# Side-chain swaps in a nanobody against a bacterial SCP2 domain

The nanobody covered a mostly helical surface of an SCP2 domain-containing protein from an Acidimicrobiia bacterium, where exposed hydrophobic side chains lay among charged ones. All structures and binding outcomes here came from computation, and none was measured.

Target: MVEQARYLSDEWFGLNLRAASGWPEQPGVDCSVNYEVAGAPDGKVRYHAVIRDGRLVEMAAGKLADADVSIIYKYADARAEISAGQHPDLAYMSGQMKLEGDYARWVFGLRPLLDSAEYDAFRSTLAESTEF

Starting nanobody: QVQLVESGGGLVQAGGSLRLSCAASGFTFSNALMAWYRQAPGKEREWVAAIMSKRGLTKYADSVKGRFTISRDNAKNTVYLQMNSLKPEDTAVYYCYVVKRGKYWGQGTQVTVSA

A model of the two together, with the target as the first chain:
């Protein structure tokens, strides 16, 4: 049975952490991220994630005071990306994912993670297990 | 020194085709993110197509889906945009956009589609 979690809920943050739990350690692959999703059913949603040494070590509601980057989506675009398991590189290059701050940390610092088979599997798990 | 040179623009009749090229120098192309944007007179620059650095996955603006194809040739450090079934609405300056340790725009190539 496939575990389901409502998009942007605390349960969904837990799903992200569990789906990423098998990512290999990769020294120096670090990024802290503030996410903002505008126009969700209950209004704007803010959450954050911390990637340290290639592993997802934190994901929760709220904003970090000093994240490396901010990522901003419209809800419809974010929902479509998650639902399709689509790679965020395509959203970034099309302008659907706004990336502010130390963008090189995300784009190049996380490249070993973003290009990995483990990240492909992670995106597939979210696509299968996220309720909208 | 990163340089991007677009070519292949020109005047073409509606229904025709053009192939744009963007030749890159000053970096290794294989891990760069690549996209095409365009800007019509009096309008904001808009995204047309993107291609991932690996796996060859692509995404297109709705207005060009099924008509345009983005591709890359890493051996030639070149990204292409094949434009088929051209319409007057496709008239614009087309820009190559590259992200690799910086954000780089080409100088643009004019595409003009006459009725």
């Amino acid at each position: 049975m496939v575990e389901q979690a409502r998009y942007l809920s605390d349960e969904w943050f837990g799903l992200n952490l569990r789906a990423a739990s098998g990512w290999p350690e990769q020294p120096g692959v670090d990024c802290s991220v503030n996410y903002e999703v505008a126009g969700a059913p209950d209004g704007k949603v803010r959450y954050h994630a911390v990637i340290r040494d290639g592993r997802l070590v934190e994901m929760a509601a709220g904003k970090l005071a000093d994240a490396d980057v901010s990522i901003i989506y419209k809800y419809a675009d974010a929902r479509a990306e998650i639902s399709a398991g689509q790679h965020p590189d395509l959203a970034y290059m099309s302008g659907q994912m706004k990336l502010e701050g130390d963008y090189a940390r995300w784009v190049f610092g996380l490249r070993p993670l973003l290009d990995s088979a483990e990240y492909d599997a992670f995106r597939s798990t979210l696509a299968e297990s996220t309720e909208f | 020194q990163v340089q991007l040179v677009e070519s292949g623009g020109g005047l073409v009749q509606a229904g025709g085709s053009l192939r744009l090229s963007c030749a890159a120098s000053g970096f290794t192309f294989s891990n760069a993110l690549m996209a095409w944007y365009r800007q019509a007179p009096g309008k904001e620059r808009e995204w047309v197509a993107a291609i991932m650095s690996k796996r060859g996955l692509t995404k297109y603006a709705d207005s060009v889906k099924g008509r345009f194809t983005i591709s890359r040739d890493n051996a030639k450090n070149t990204v292409y945009l094949q434009m088929n079934s051209l319409k007057p609405e496709d008239t614009a300056v087309y820009y190559c956009y590259v992200v690799k340790r910086g954000k780089y725009w080409g100088q643009g190539t004019q595409v003009t589609v006459s009725a």

Numbering runs sequentially along each chain, without an antibody scheme. At the start, binder residues L33, A35, Y97 and V99 surrounded the target's M93, while Y37 hydrogen-bonded to its backbone. CDR2 reached from the target's Q86 and L90 across to D115 and D120. Every swap below was in the binder, and each variant was compared with the parent sequence, meaning the best design up to that point.

## CDR2 and its neighbours

A35->R + S53->P ranked far worse. A35 in CDR1 had rested against the target's M93, and S53 in CDR2 had grazed R111. The variant had no reliable docked structure. Arginine may have been too large for the alanine's space, or proline may have distorted the loop.

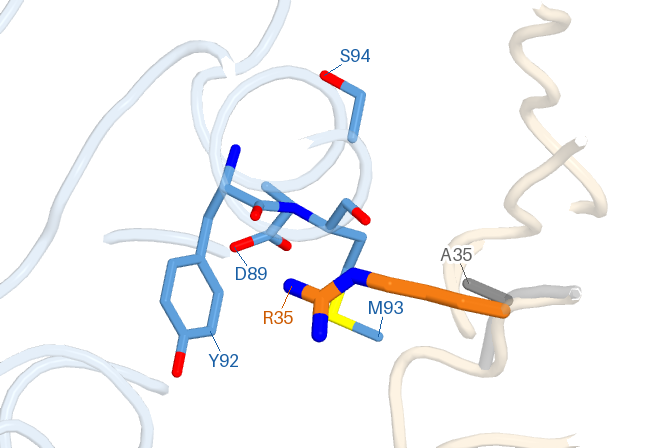
A35->R laid onto the parent's pose near target D89, Y92, M93 and S94, with the old side chain gray, the new one orange and target residues blue. Only one of the repeated predictions is pictured each time, with dashes for its possible hydrogen bonds; only those that persist from model to model count as bonds in the text.

With M52->T, computed binding went up sharply. This CDR2 methionine had lain against the target's H87 and L90, whereas threonine touched only L90. A short, branched side chain probably fitted beside that leucine with less strain, despite giving up a contact. T52 entered the parent sequence.

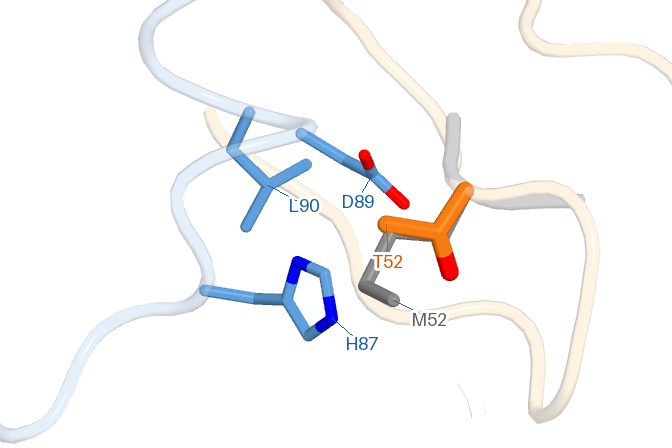
M52->T with target H87, D89 and L90.

K59->N + R101->W underperformed badly in silico. K59 in CDR2 had lain along the target's Q86 and L90 and hydrogen-bonded to Q86 and Q96. The shorter asparagine kept the Q86 bond and L90 contact but no longer reached Q96. In CDR3, tryptophan settled against the target's F108, which R101 had only brushed, yet that did not rescue the pair.

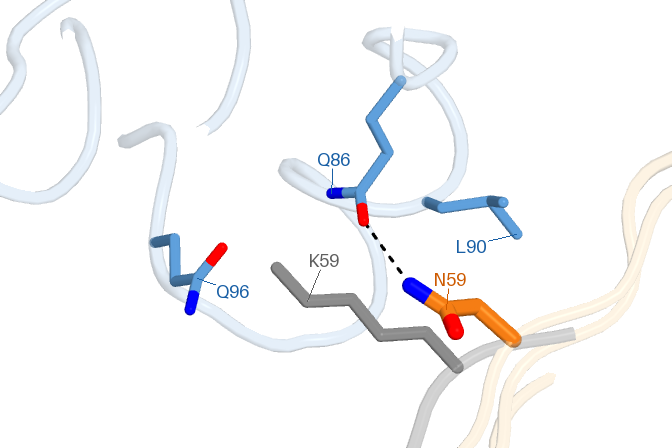
K59->N with target Q86, L90 and Q96.

## CDR1 and the hydrophobic patch

M34->A + K100->Y ranked better, and both swaps were carried forward. Before and after, CDR1 position 34 hardly met the target's M93, and CDR3 position 100 hardly met F108. The contacts did not explain the gain.

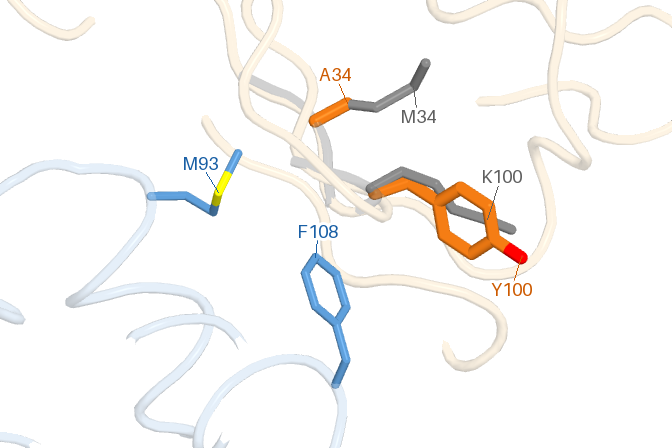
M34->A + K100->Y with target M93 and F108.

For L33->N + A34->Y, computed binding fell a long way. Asparagine still touched the target's D89 and M93, as leucine had, and position 34 stayed marginal. A polar amide may have been a poor cover for methionine, or tyrosine may have crowded the nanobody's interior.

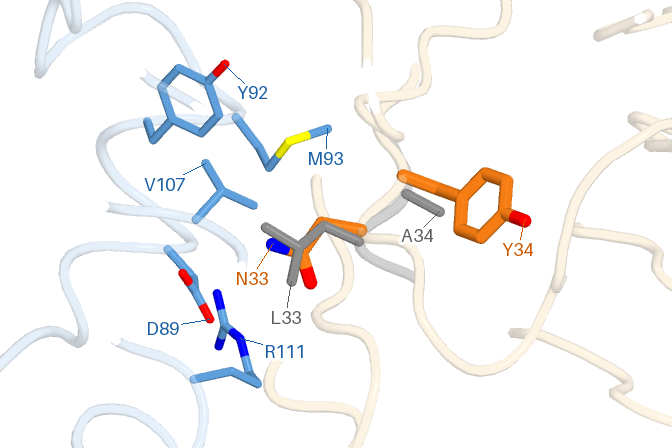
L33->N + A34->Y with target D89, Y92, M93, V107 and R111.

A50->Y + K59->S ranked far below the parent sequence. A50 in CDR2 had sat just at the edge of the target's L90 and M93, and K59 had engaged Q86, L90 and Q96. No dependable pose emerged. Plausibly the ring lacked room, while serine was too short to replace lysine.

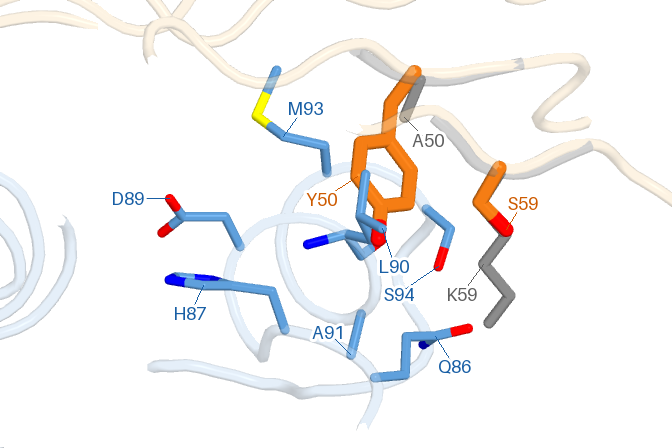
A50->Y + K59->S laid onto the parent's pose near target Q86, H87, D89, L90, A91, M93 and S94.

L33->F + V99->M also underperformed by a wide margin. L33 had covered the target's D89 and M93, and V99 in CDR3 had nestled against Y92, M93 and F108. The variant could not be placed with confidence. Both replacements were hydrophobic but larger, which suggested that shape mattered as well as greasiness.

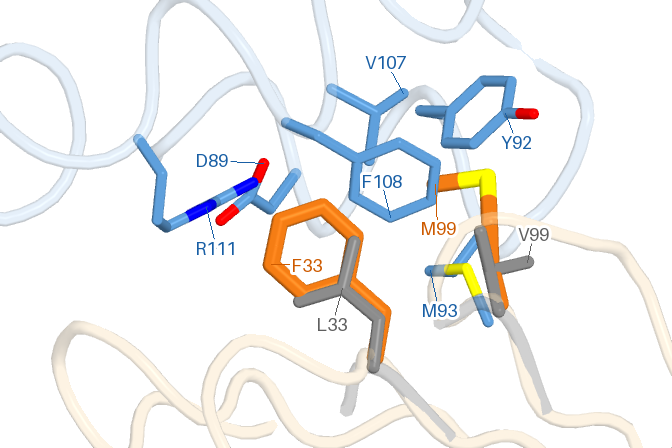
L33->F + V99->M laid onto the parent's pose near target D89, Y92, M93, V107, F108 and R111.

## CDR3 and the rim of the site

Computed binding dropped steeply with V99->Y + R101->Y. Y99 kept valine's partners on the target and added Y103 and V107, while Y101 leaned on A104 and F108. The broader contact was no advantage, perhaps because the rings prevented the rest of the nanobody from seating well.

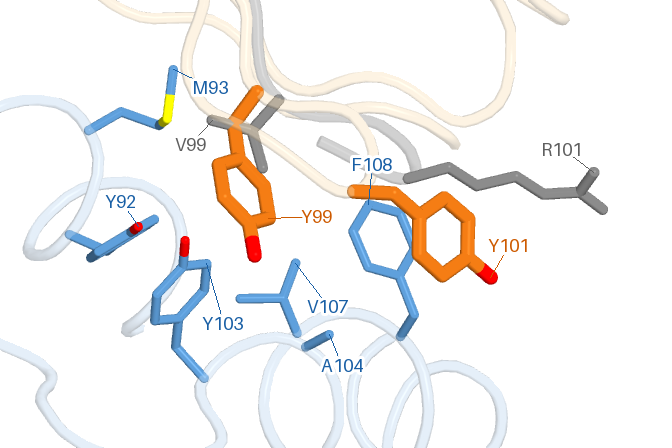
V99->Y + R101->Y with target Y92, M93, Y103, A104, V107 and F108.

A32->S + V99->I ranked worse. Position 32 in CDR1 had no lasting target contact in either form. Isoleucine retained the target's Y92 and M93 but lost F108. That pointed to a snug fit for valine, although the serine's effect was not tested separately.

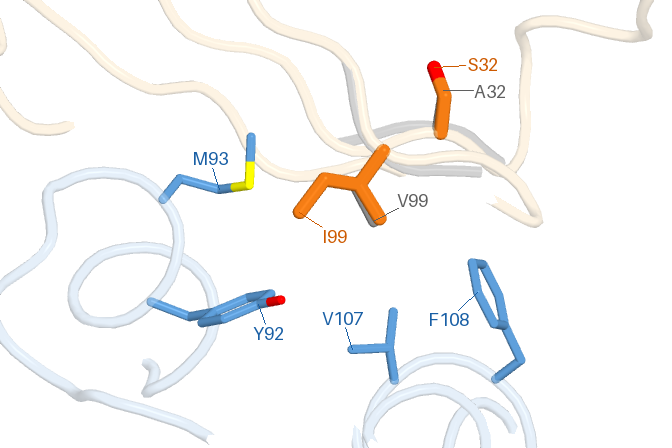
A32->S + V99->I with target Y92, M93, V107 and F108.

Y100->N ranked about level with the parent sequence, which kept its tyrosine. Both side chains only skimmed the target's F108, so an aromatic ring seemed unnecessary here. Any contribution from the earlier K100->Y might have come from removing lysine.

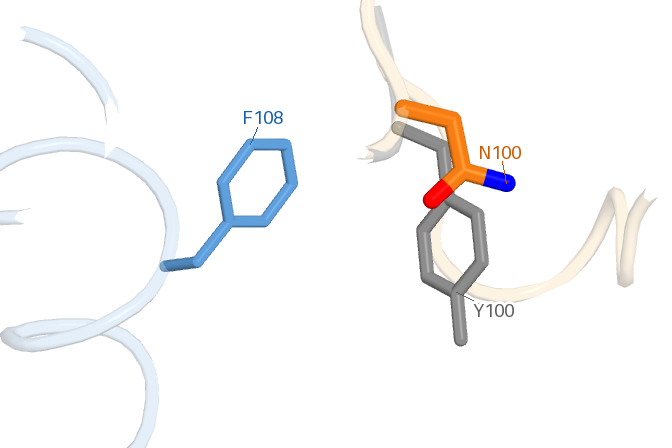
Y100->N with target F108.

S53->T + R101->E outperformed the parent sequence in silico, and both swaps were kept. Serine had been barely within reach of the target's R111 and D115. Threonine pressed against R111 and hydrogen-bonded to D115, and the binder's R55 now rested on D115 too. The added methyl group may have helped position the hydroxyl. E101 stayed peripheral to F108, but its charge reversal could also have contributed.

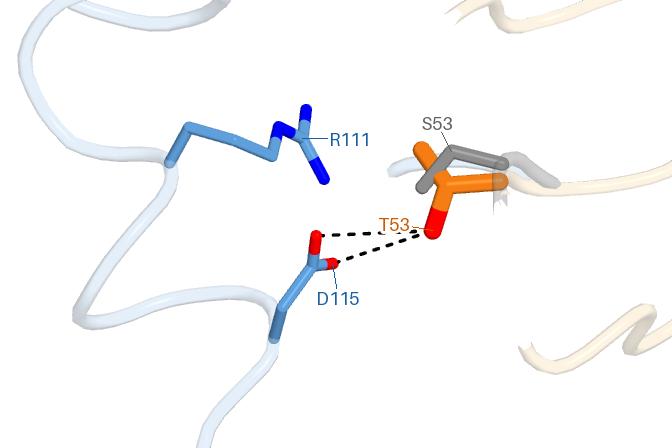
S53->T with target R111 and D115.

## Around the target's L90 and M93

L33->R + K59->R ranked much worse. R33 kept leucine's contacts, formed a salt bridge with the target's D89, and touched V107 and bonded to its backbone. It also brought positive charge close to the target's R111. R59 retained lysine's partners and added a hydrogen bond to Q86. Repulsion and the cost of burying charge may have outweighed the new bonds.

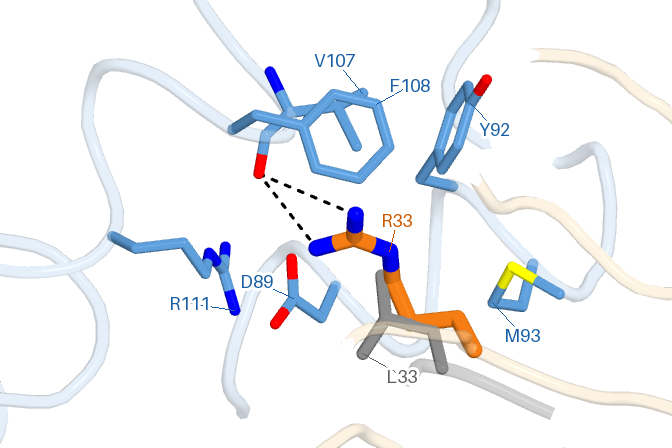
L33->R with target D89, Y92, M93, V107, F108 and R111.

With L33->Y + L57->F, computed binding went down heavily. The leucines had met the target's D89 and M93 from CDR1 and its H87 from CDR2. The variant gave no trustworthy pose. As with F33, a ring may have been too bulky, though F57 could equally have been responsible.

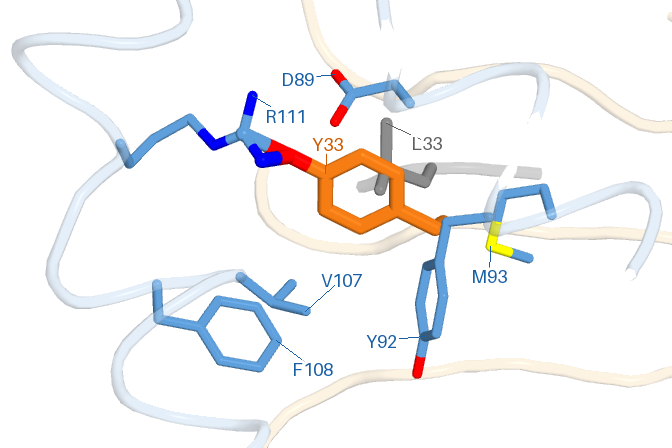
L33->Y with target D89, Y92, M93, V107, F108 and R111.

T52->F + V99->D underperformed severely in silico. The nanobody shifted, with F52 leaving the target's L90 for D89, M93, V107 and R111. D99 hydrogen-bonded to Y92 and Y103 but gave up valine's contacts with M93 and F108. The binder's A35 also came off M93. Bulk at 52 and charge in a hydrophobic spot were both plausible causes.

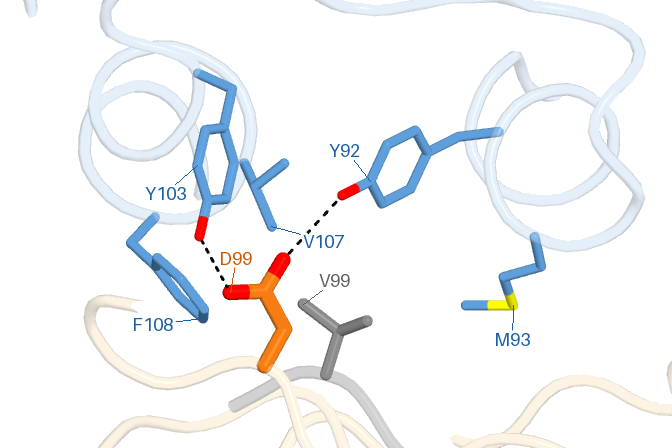
V99->D with target Y92, M93, Y103, V107 and F108.

A50->L + Y97->N ranked far worse. Leucine made fuller contact than alanine, against the target's L90, M93 and S94, but the binder's T52 lost L90. In CDR3, asparagine scarcely reached M93, which tyrosine had covered. The pair seemed to crowd one side of the helix while uncovering another.

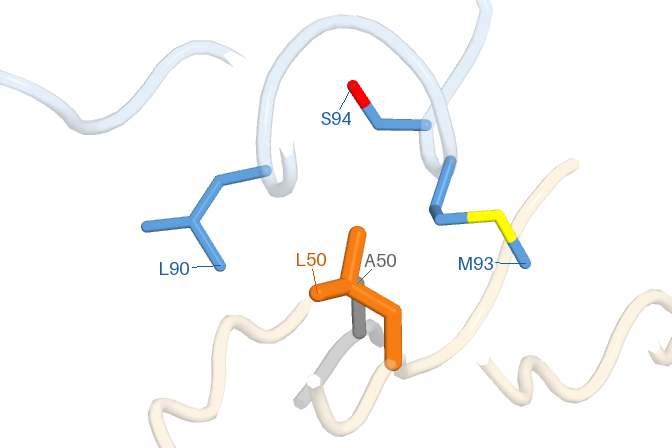
A50->L with target L90, M93 and S94.

## Positions at the edge of contact

A34->R lowered computed binding. Like alanine, arginine had almost no contact with the target's M93. Elsewhere, the binder's L33 gained the target's Y92 and its K54 gained D115, which did not account for a loss. The effect was probably indirect, and it agreed with the earlier methionine and tyrosine results in favoring a small residue.

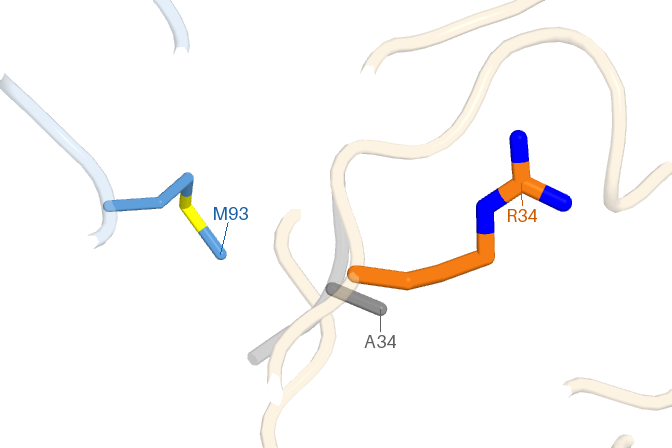
A34->R with target M93.

Y100->K + E101->Q ranked below the parent sequence. Both positions remained on the fringe of the target's F108, so the contacts offered no explanation. The swaps made CDR3 more positive, which may have been unfavorable on a surface that included the target's R111.

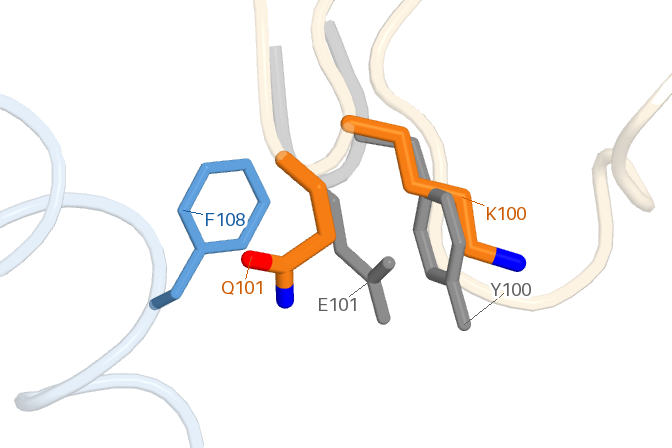
Y100->K + E101->Q with target F108.

Computed binding went down sharply for I51->D + T58->W. Both CDR2 residues had only brushed the target's L90. Aspartate lost even that contact, and tryptophan added nothing. Position 51 usually points into a nanobody's core, so a charge there may have unsettled the loop.

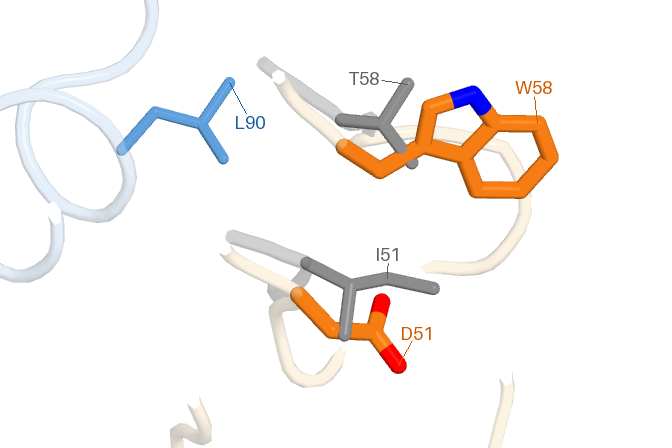
I51->D + T58->W with target L90.

## What this target wants from a binder

The best design carried M34->A + M52->T + S53->T + K100->Y + R101->E. It ranked far better than the start and had a confidently predicted interface.

Best design: QVQLVESGGGLVQAGGSLRLSCAASGFTFSNALAAWYRQAPGKEREWVAAITTKRGLTKYADSVKGRFTISRDNAKNTVYLQMNSLKPEDTAVYYCYVVYEGKYWGQGTQVTVSA

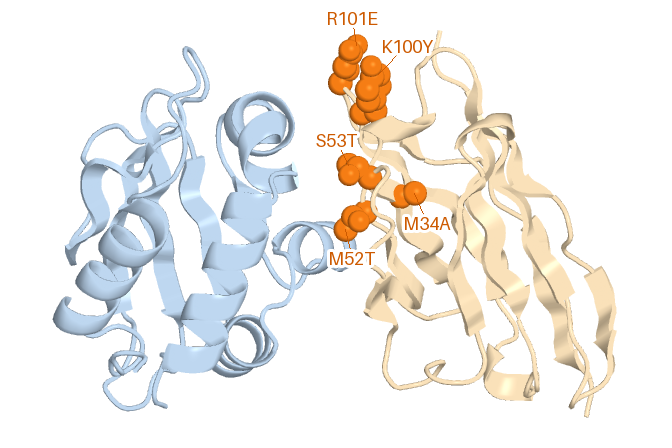
The whole final complex, with the target pale blue, the binder pale orange and side chains that differ from the start as orange spheres.

The predictions favored a close-fitting, largely hydrophobic cover for the target's M93, made of binder L33, A35, Y97 and V99, with valine also reaching Y92 and F108. Framework Y37 and W47 met the target's M93 backbone and S94, and binder K103 lay on Y103, though these three were never varied.

In CDR2, they favored a compact threonine at 52 against the target's L90, the clearest gain from a single swap. T53 supplied a hydroxyl for D115, R55 paired with D120 despite lying near R123, L57 met H87, and K59 spanned Q86, L90 and Q96. At the margins, the preference was for a small residue at 34 and, more tentatively, less positive charge at 100 and 101.

The changes to avoid, by these predictions, were larger side chains at 33, 35, 50, 52 and 99, polar or charged replacements around the target's M93, and shorter side chains at 59. Most were tested in pairs, so their individual costs remained uncertain. Several variants added contacts and still ranked far worse, which suggested that fit mattered more on this surface than the amount of contact.